The target is a DUF3489 domain-containing protein from Phyllobacteriaceae.

Target sequence: MQKSTKANVILKKLRMTRGATVAQMMEATDWQSHSVRGFLSAVVRKKLDLNLVSEVGRDGQRRYRILDEDAGGAS

Starting nanobody, numbered sequentially along its chain: QVQLVESGGGLVQAGGSLRLSCAASGYTSSIYSVGWYRQAPGKERELVAGINIRSGRTYYADSVKGRFTISRDNAKNTVYLQMNSLKPEDTAVYYCAAEDADDVDKQYWGQGTQVTVSS

Predicted starting complex, target first:
């Protein structure tokens, strides 16, 4: 049962406070960099509608993470 | 391209209020979300509040919940940060940044506006 394993690994890393770099996500999935970025845009943002942000840190590495949002107009 | 311009910073006494504005121009349909960041001297820049432009969902850092409110005026392509009950610890340069909807590596940053809260 491996159909969601790589996607779930990335999502778990993105939910950590420190987030993840593209290199870390590539290493965890054995995906190319364009496939990681495609997953971030098409799946994380578009399909799952999660607020993915990124910022270049002090070490020059860009880290991506999912923000926990208050639902707009819900509950 | 998208250009962001911040305004509304200044000097204010503790307990006071300020409203920051982030006006967007250019190809604004490409904006996925807008966030306010701040950086105090000697500290790392931190995300303070964010808003997803389409869903309207918001995010607040724990340090500002209940005091700051992020909002958007669609007609003006402007995002606001209403800052109430300001504390000296809120002193920082505040930046707005927009996330590009299609390119997860592309952000648009404003120039920053200084907020100074005196005790």
């Amino acid at each position: 049962m491996q159909k969601s394993t790589k996607a779930n690994v990335i999502l778990k890393k993105l939910r950590m406070t420190r987030g993840a770099t593209v290199a870390q996500m590539m290493e965890a999935t054995d995906w190319q960099s364009h496939s990681v970025r495609g997953f971030l845009s098409a799946v994380v943002r578009k399909k799952l509608d999660l607020n993915l942000v990124s910022e270049v840190g002090r070490d020059g590495q860009r880290r991506y993470r999912i923000l926990d949002e208050d639902a707009g107009g819900a509950s | 391209q998208v250009q962001l311009v911040e305004s509304g910073g200044g000097l204010v006494q503790a307990g006071g209020s300020l409203r920051l504005s982030c006006a967007a121009s250019g190809y604004t349909s490409s904006i996925y979300s807008v966030g306010w960041y701040r950086q105090a001297p000697g500290k790392e820049r931190e995300l303070v509040a964010g808003i997803n432009i389409r869903s309207g969902r918001t995010y607040y850092a724990d340090s500002v919940k209940g005091r700051f409110t992020i909002s958007r005026d669609n007609a003006k392509n402007t995002v606001y940060l209403q800052m109430n009950s300001l504390k000296p610890e809120d002193t920082a340069v505040y930046y707005c940044a927009a996330e590009d909807a299609d390119d997860v590596d592309k952000q648009y940053w404003g120039q920053g506006t200084q907020v100074t809260v005196s005790s």

All structures and binding outcomes here were computed, and none was measured.

The binder with S55L was predicted to bind the target more avidly than the starting design. In CDR2, serine had only grazed the target's loop residue D49, whereas leucine packed against it, and the binder's D102 gained a salt bridge to target K46. The larger side chain probably made better use of this loop's surface. This mutant became the reference.

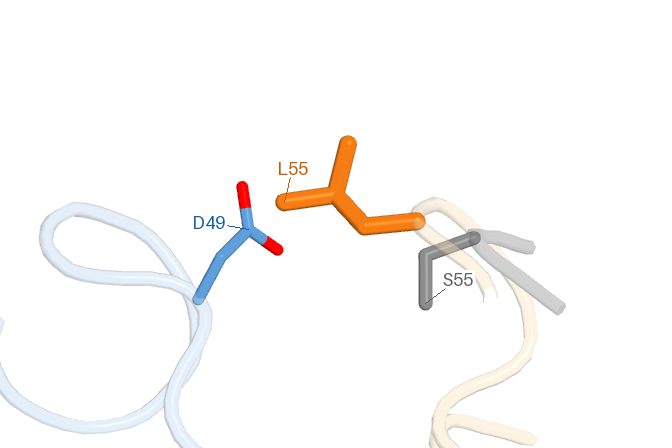
S55L beside target D49, with the old side chain in gray, the new one in orange and the target's residues in blue. Here and below, any dashes link polar atoms that lie close in one sampled model; the text counts only contacts that most of the models share.

L55G/D105K was worth a look, though it left predicted binding about where it was. Glycine traded the packing on target D49 for a backbone hydrogen bond. In CDR3, lysine gave up aspartate's salt bridge to target R37 and hydrogen bond to Y64. New hydrogen bonds from the binder's R54 and Q107 may have compensated, but the two replacements could not be judged separately. Neither was kept.

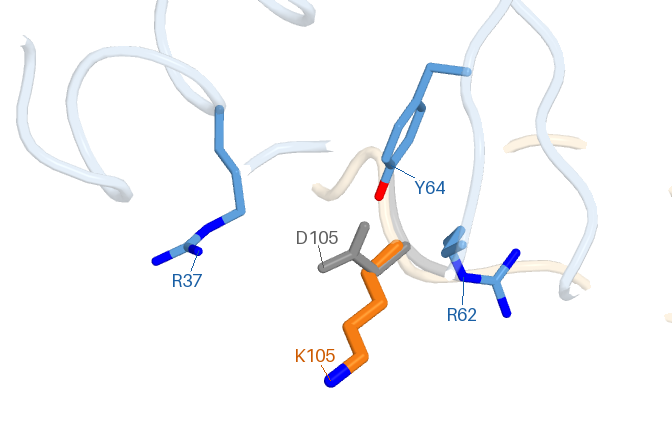
D105K with target R37, R62 and Y64.

Taken alone, the N52R mutant looked likely to bind about as tightly as the reference. This CDR2 asparagine had made a backbone hydrogen bond to target N51, while arginine packed on N51 and formed salt bridges to D49 and E69. The charge suited those acidic loops, but the binder's R54 lost its own bridge to D49 and its Y32 lost contacts, perhaps cancelling the gain. The reference stayed.

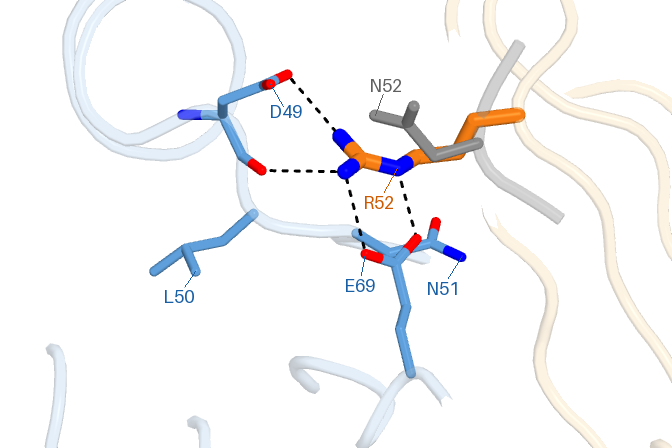
N52R with target D49, L50, N51 and E69.

Taken together, N52R/V104I appeared to favor binding in the prediction. R52 again paired with target D49. In CDR3, isoleucine kept valine's packing on target L40, S41, R45 and Y64, and exchanged R37 for the strand residue L52. Its extra carbon plausibly filled this site between helix and strands more fully. Since N52R alone had been neutral, V104I seemed to make the difference, although it may have needed R52. Both were carried into the new reference.

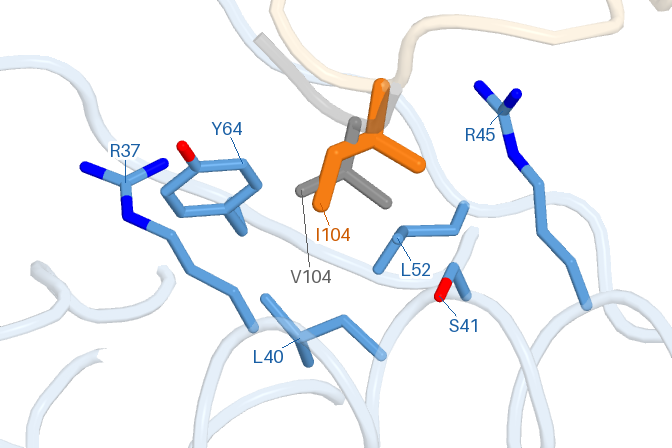
V104I among target R37, L40, S41, R45, L52 and Y64.

Scoring Q107S suggested poorer binding to the target, and it was dropped. This CDR3 glutamine had hydrogen-bonded to S54 and R62 on the target's strands, whereas serine held no lasting contact. Serine was polar too, but presumably too short to reach them.

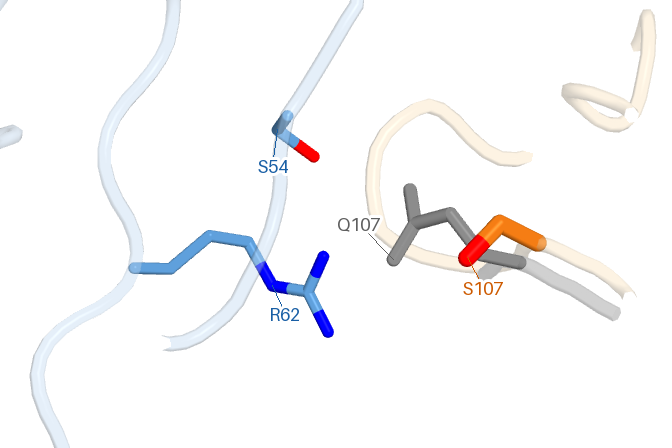
Q107S with target S54 and R62.

Relative to the reference, A101D/D105T made the modelled interaction much weaker. Binder position 101 only brushed target R45 with either side chain. D105, however, had formed salt bridges to target R37 and R62 and a hydrogen bond to Y64, while threonine retained only a backbone hydrogen bond to R62. Losing the acid between two arginines was the likelier cause, though A101D could not be cleared. Both were discarded.

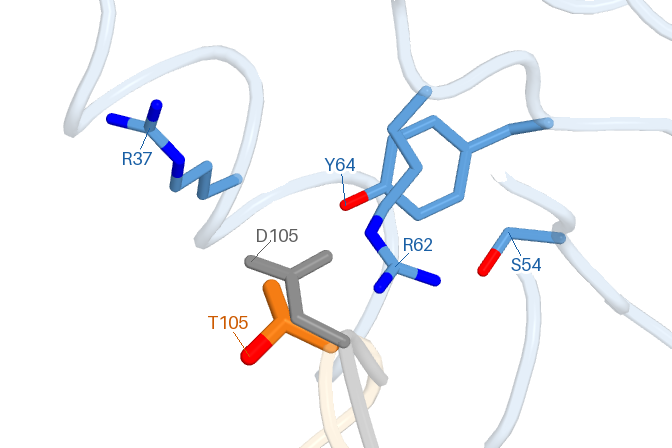
D105T with target R37, S54, R62 and Y64.

The binder with Q107L was expected to bind far less avidly than the reference. No reliable pose emerged, so its contacts could not be read. Leucine is close to glutamine in size but cannot make its hydrogen bonds to target S54 and R62. Together with the serine result, this suggested a need for both reach and polarity, and Q107 stayed.

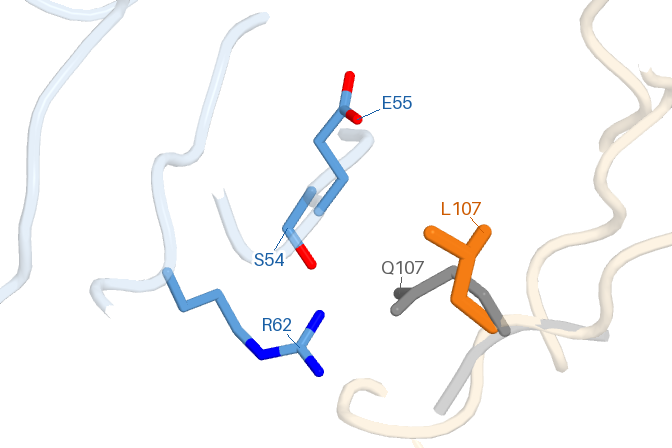
Q107L near target S54, E55 and R62, with the mutant laid onto the earlier design's pose.

S33N was worth a look, but it impaired predicted binding and was not kept. Both side chains at this CDR1 position hydrogen-bonded to target N51, so the local contact did not explain the result. Elsewhere, the binder's I104 lost its packing on target L52 and its backbone hydrogen bond to S54, hinting that the bulkier amide disturbed how CDR3 sat.

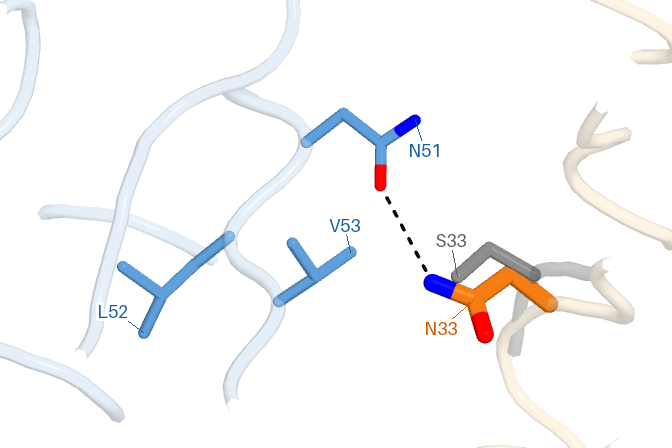
S33N with target N51, L52 and V53.

Taken alone, the Y59E mutant looked likely to bind far less tightly than the reference. The CDR2 tyrosine had packed on target L67 and hydrogen-bonded to R65. Glutamate found no stable partner, and the binder shifted its pose. A negative charge was probably unwelcome so near the target's acidic D68, E69 and D70. Tyrosine was retained.

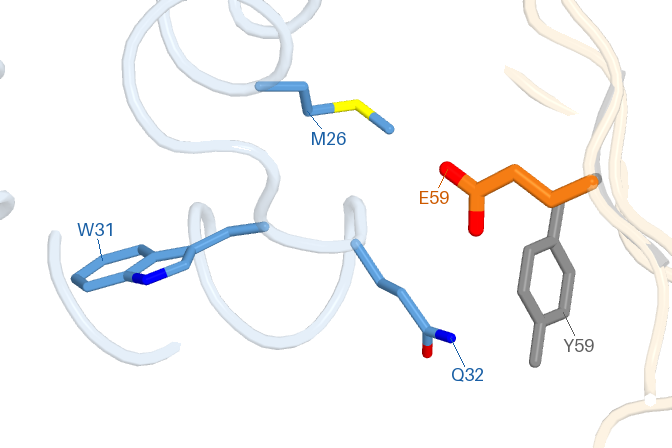
Y59E with target M26, W31 and Q32, the old binder being laid onto the new pose.

Taken on its own, D100I appeared to disfavor binding in the model and was set aside. This CDR3 residue held target R45 through a backbone hydrogen bond, which survived the replacement. The cost may have been indirect, since the binder's E99 and I104 each lost a contact with a target strand and Y59 lost its bond to target R65.

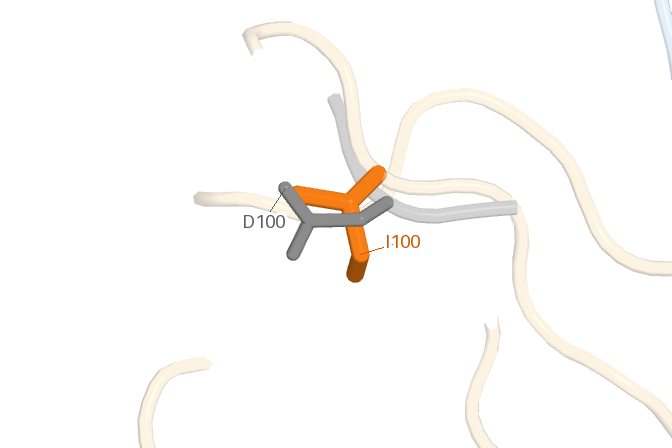
D100I, with no target residue close enough to be drawn.

Scoring Y59S suggested essentially unchanged binding to the target. Serine lost tyrosine's hydrogen bond to target R65 but still packed on L67 and also touched E69. The aromatic ring thus seemed dispensable, which pointed to charge as the trouble with glutamate. The reference kept Y59.

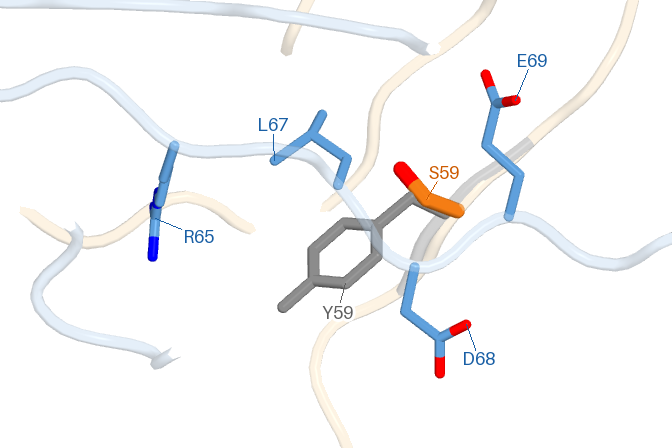
Y59S with target R65, L67, D68 and E69.

Relative to the reference, R52Y/Y59R made the predicted interaction far weaker. The mutant had no dependable pose to inspect. Tyrosine could not reproduce R52's salt bridge to target D49, and arginine at 59 would have put a positive charge near target R65 and L67. Either replacement, or both, could have been responsible, and neither was kept.

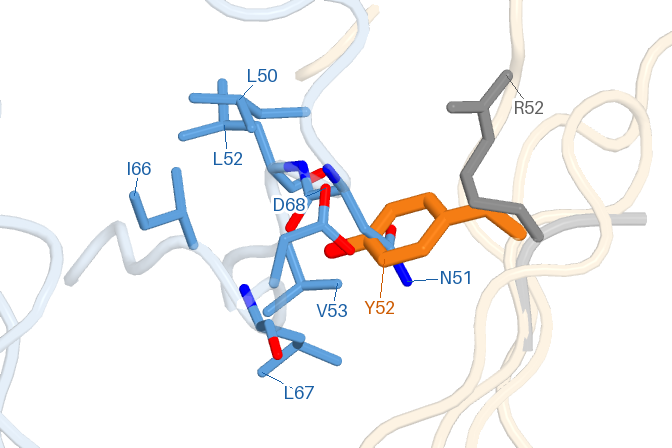
R52Y near target L50, N51, L52, V53, I66, L67 and D68, with the mutant laid onto the earlier design's pose.

The binder with D105V was predicted to bind much less avidly than the reference and was rejected. Valine kept the packing and backbone hydrogen bond at target R62, but lost the salt bridges to R37 and R62 and the hydrogen bond to Y64. This single replacement supported a role for the carboxylate, as D105T had hinted. Lysine had nevertheless been tolerated alongside L55G in an earlier reference, so the need for an acid may depend on context.

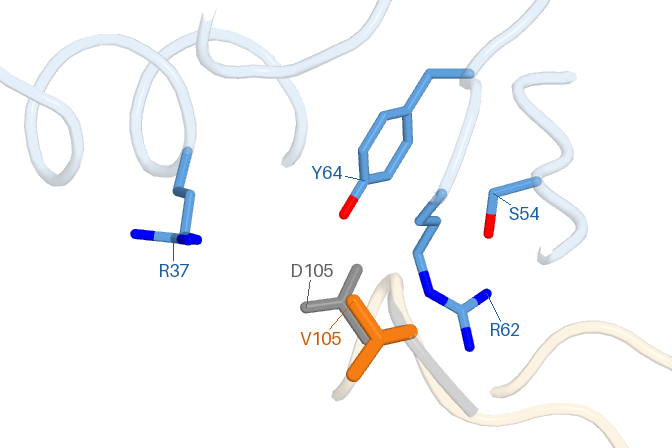
D105V with target R37, S54, R62 and Y64.

Y59S/D100P was worth a look, but it sharply impaired predicted binding and was dropped. S59 again packed on target L67 and E69, and proline preserved the backbone hydrogen bond to target R45. Because Y59S alone had been neutral, D100P was the likely cause. Its rigid ring may have reshaped CDR3, as the binder's E99 and I104 both lost hydrogen bonds to target S54.

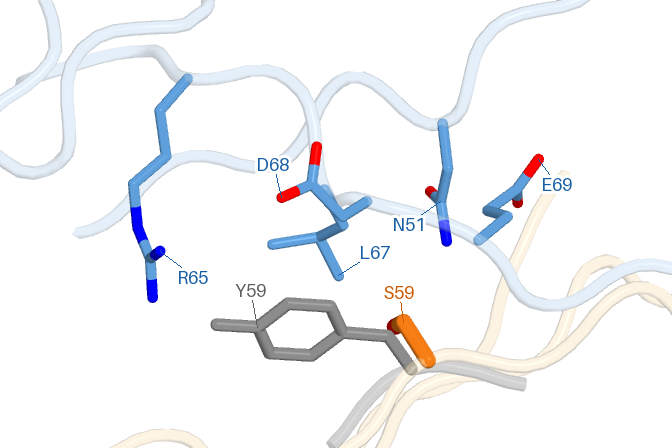
Y59S with target N51, R65, L67, D68 and E69.

Taken alone, the E99N mutant looked likely to bind far less tightly than the reference. This CDR3 glutamate had formed a salt bridge to target R45, packed on V53 and hydrogen-bonded to the S54 backbone. The shorter, neutral asparagine scarcely reached R45 or V53, apparently giving up all three interactions without supplying a substitute. It was not carried forward.

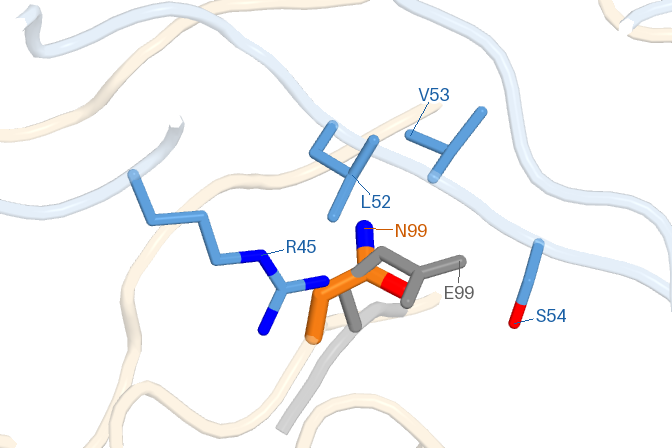
E99N with target R45, L52, V53 and S54.

Taken on its own, E99L appeared to favor binding in the prediction. Leucine also gave up the salt bridge to target R45 and the hydrogen bond to S54, but unlike asparagine it stayed packed on V53. The binder's I104 and D105 gained packing on target R37, although some polar contacts elsewhere were lost. Covering the nonpolar V53 therefore seemed to matter more than pairing with R45. This mutant became the reference.

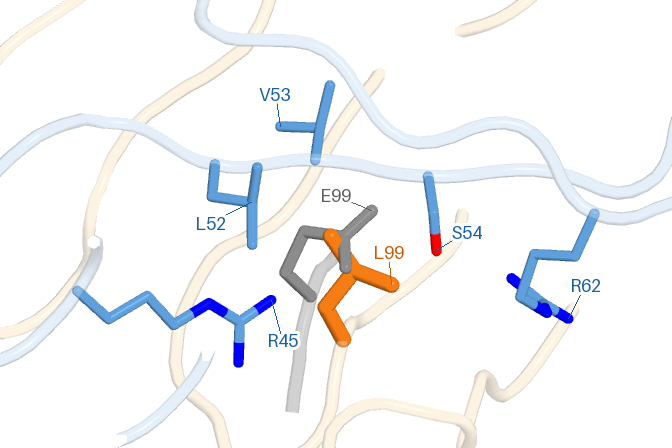
E99L with target R45, L52, V53, S54 and R62.

The best design overall carried N52R/S55L/E99L/V104I. It had a confidently modelled interface and was predicted to bind far better than the starting nanobody.

Final sequence: QVQLVESGGGLVQAGGSLRLSCAASGYTSSIYSVGWYRQAPGKERELVAGIRIRLGRTYYADSVKGRFTISRDNAKNTVYLQMNSLKPEDTAVYYCAALDADDIDKQYWGQGTQVTVSS

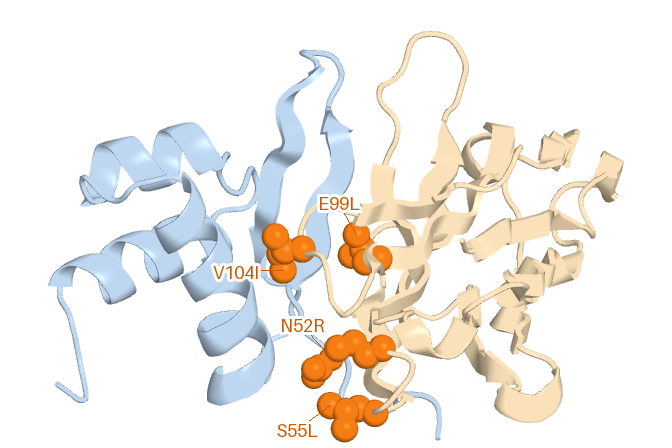
The whole final complex, with the target in pale blue, the binder in pale orange and the side chains that differ from the start as orange spheres.

The predictions favored a CDR3 that combined nonpolar packing with well-placed polar groups. Binder position 104 did best with isoleucine, set against target R37, L40, S41, R45 and L52, and position 99 with leucine on target V53. Beside them, the models preferred aspartate at 105, facing target R37, R62 and Y64, and a long hydrogen-bonding side chain, glutamine, at 107 for target S54 and R62. In CDR2, leucine at 55 helped beside target D49. Arginine at 52 paired with target D49 and E69, though it brought no predicted gain by itself, and position 59 accepted tyrosine or serine against target L67.

The predictions argued against short neutral side chains at binder position 105, serine or leucine at 107, asparagine at 99 or 33, and an acid at 59. They also favored leaving D100 in place, since isoleucine and apparently proline did worse even with the backbone contact intact.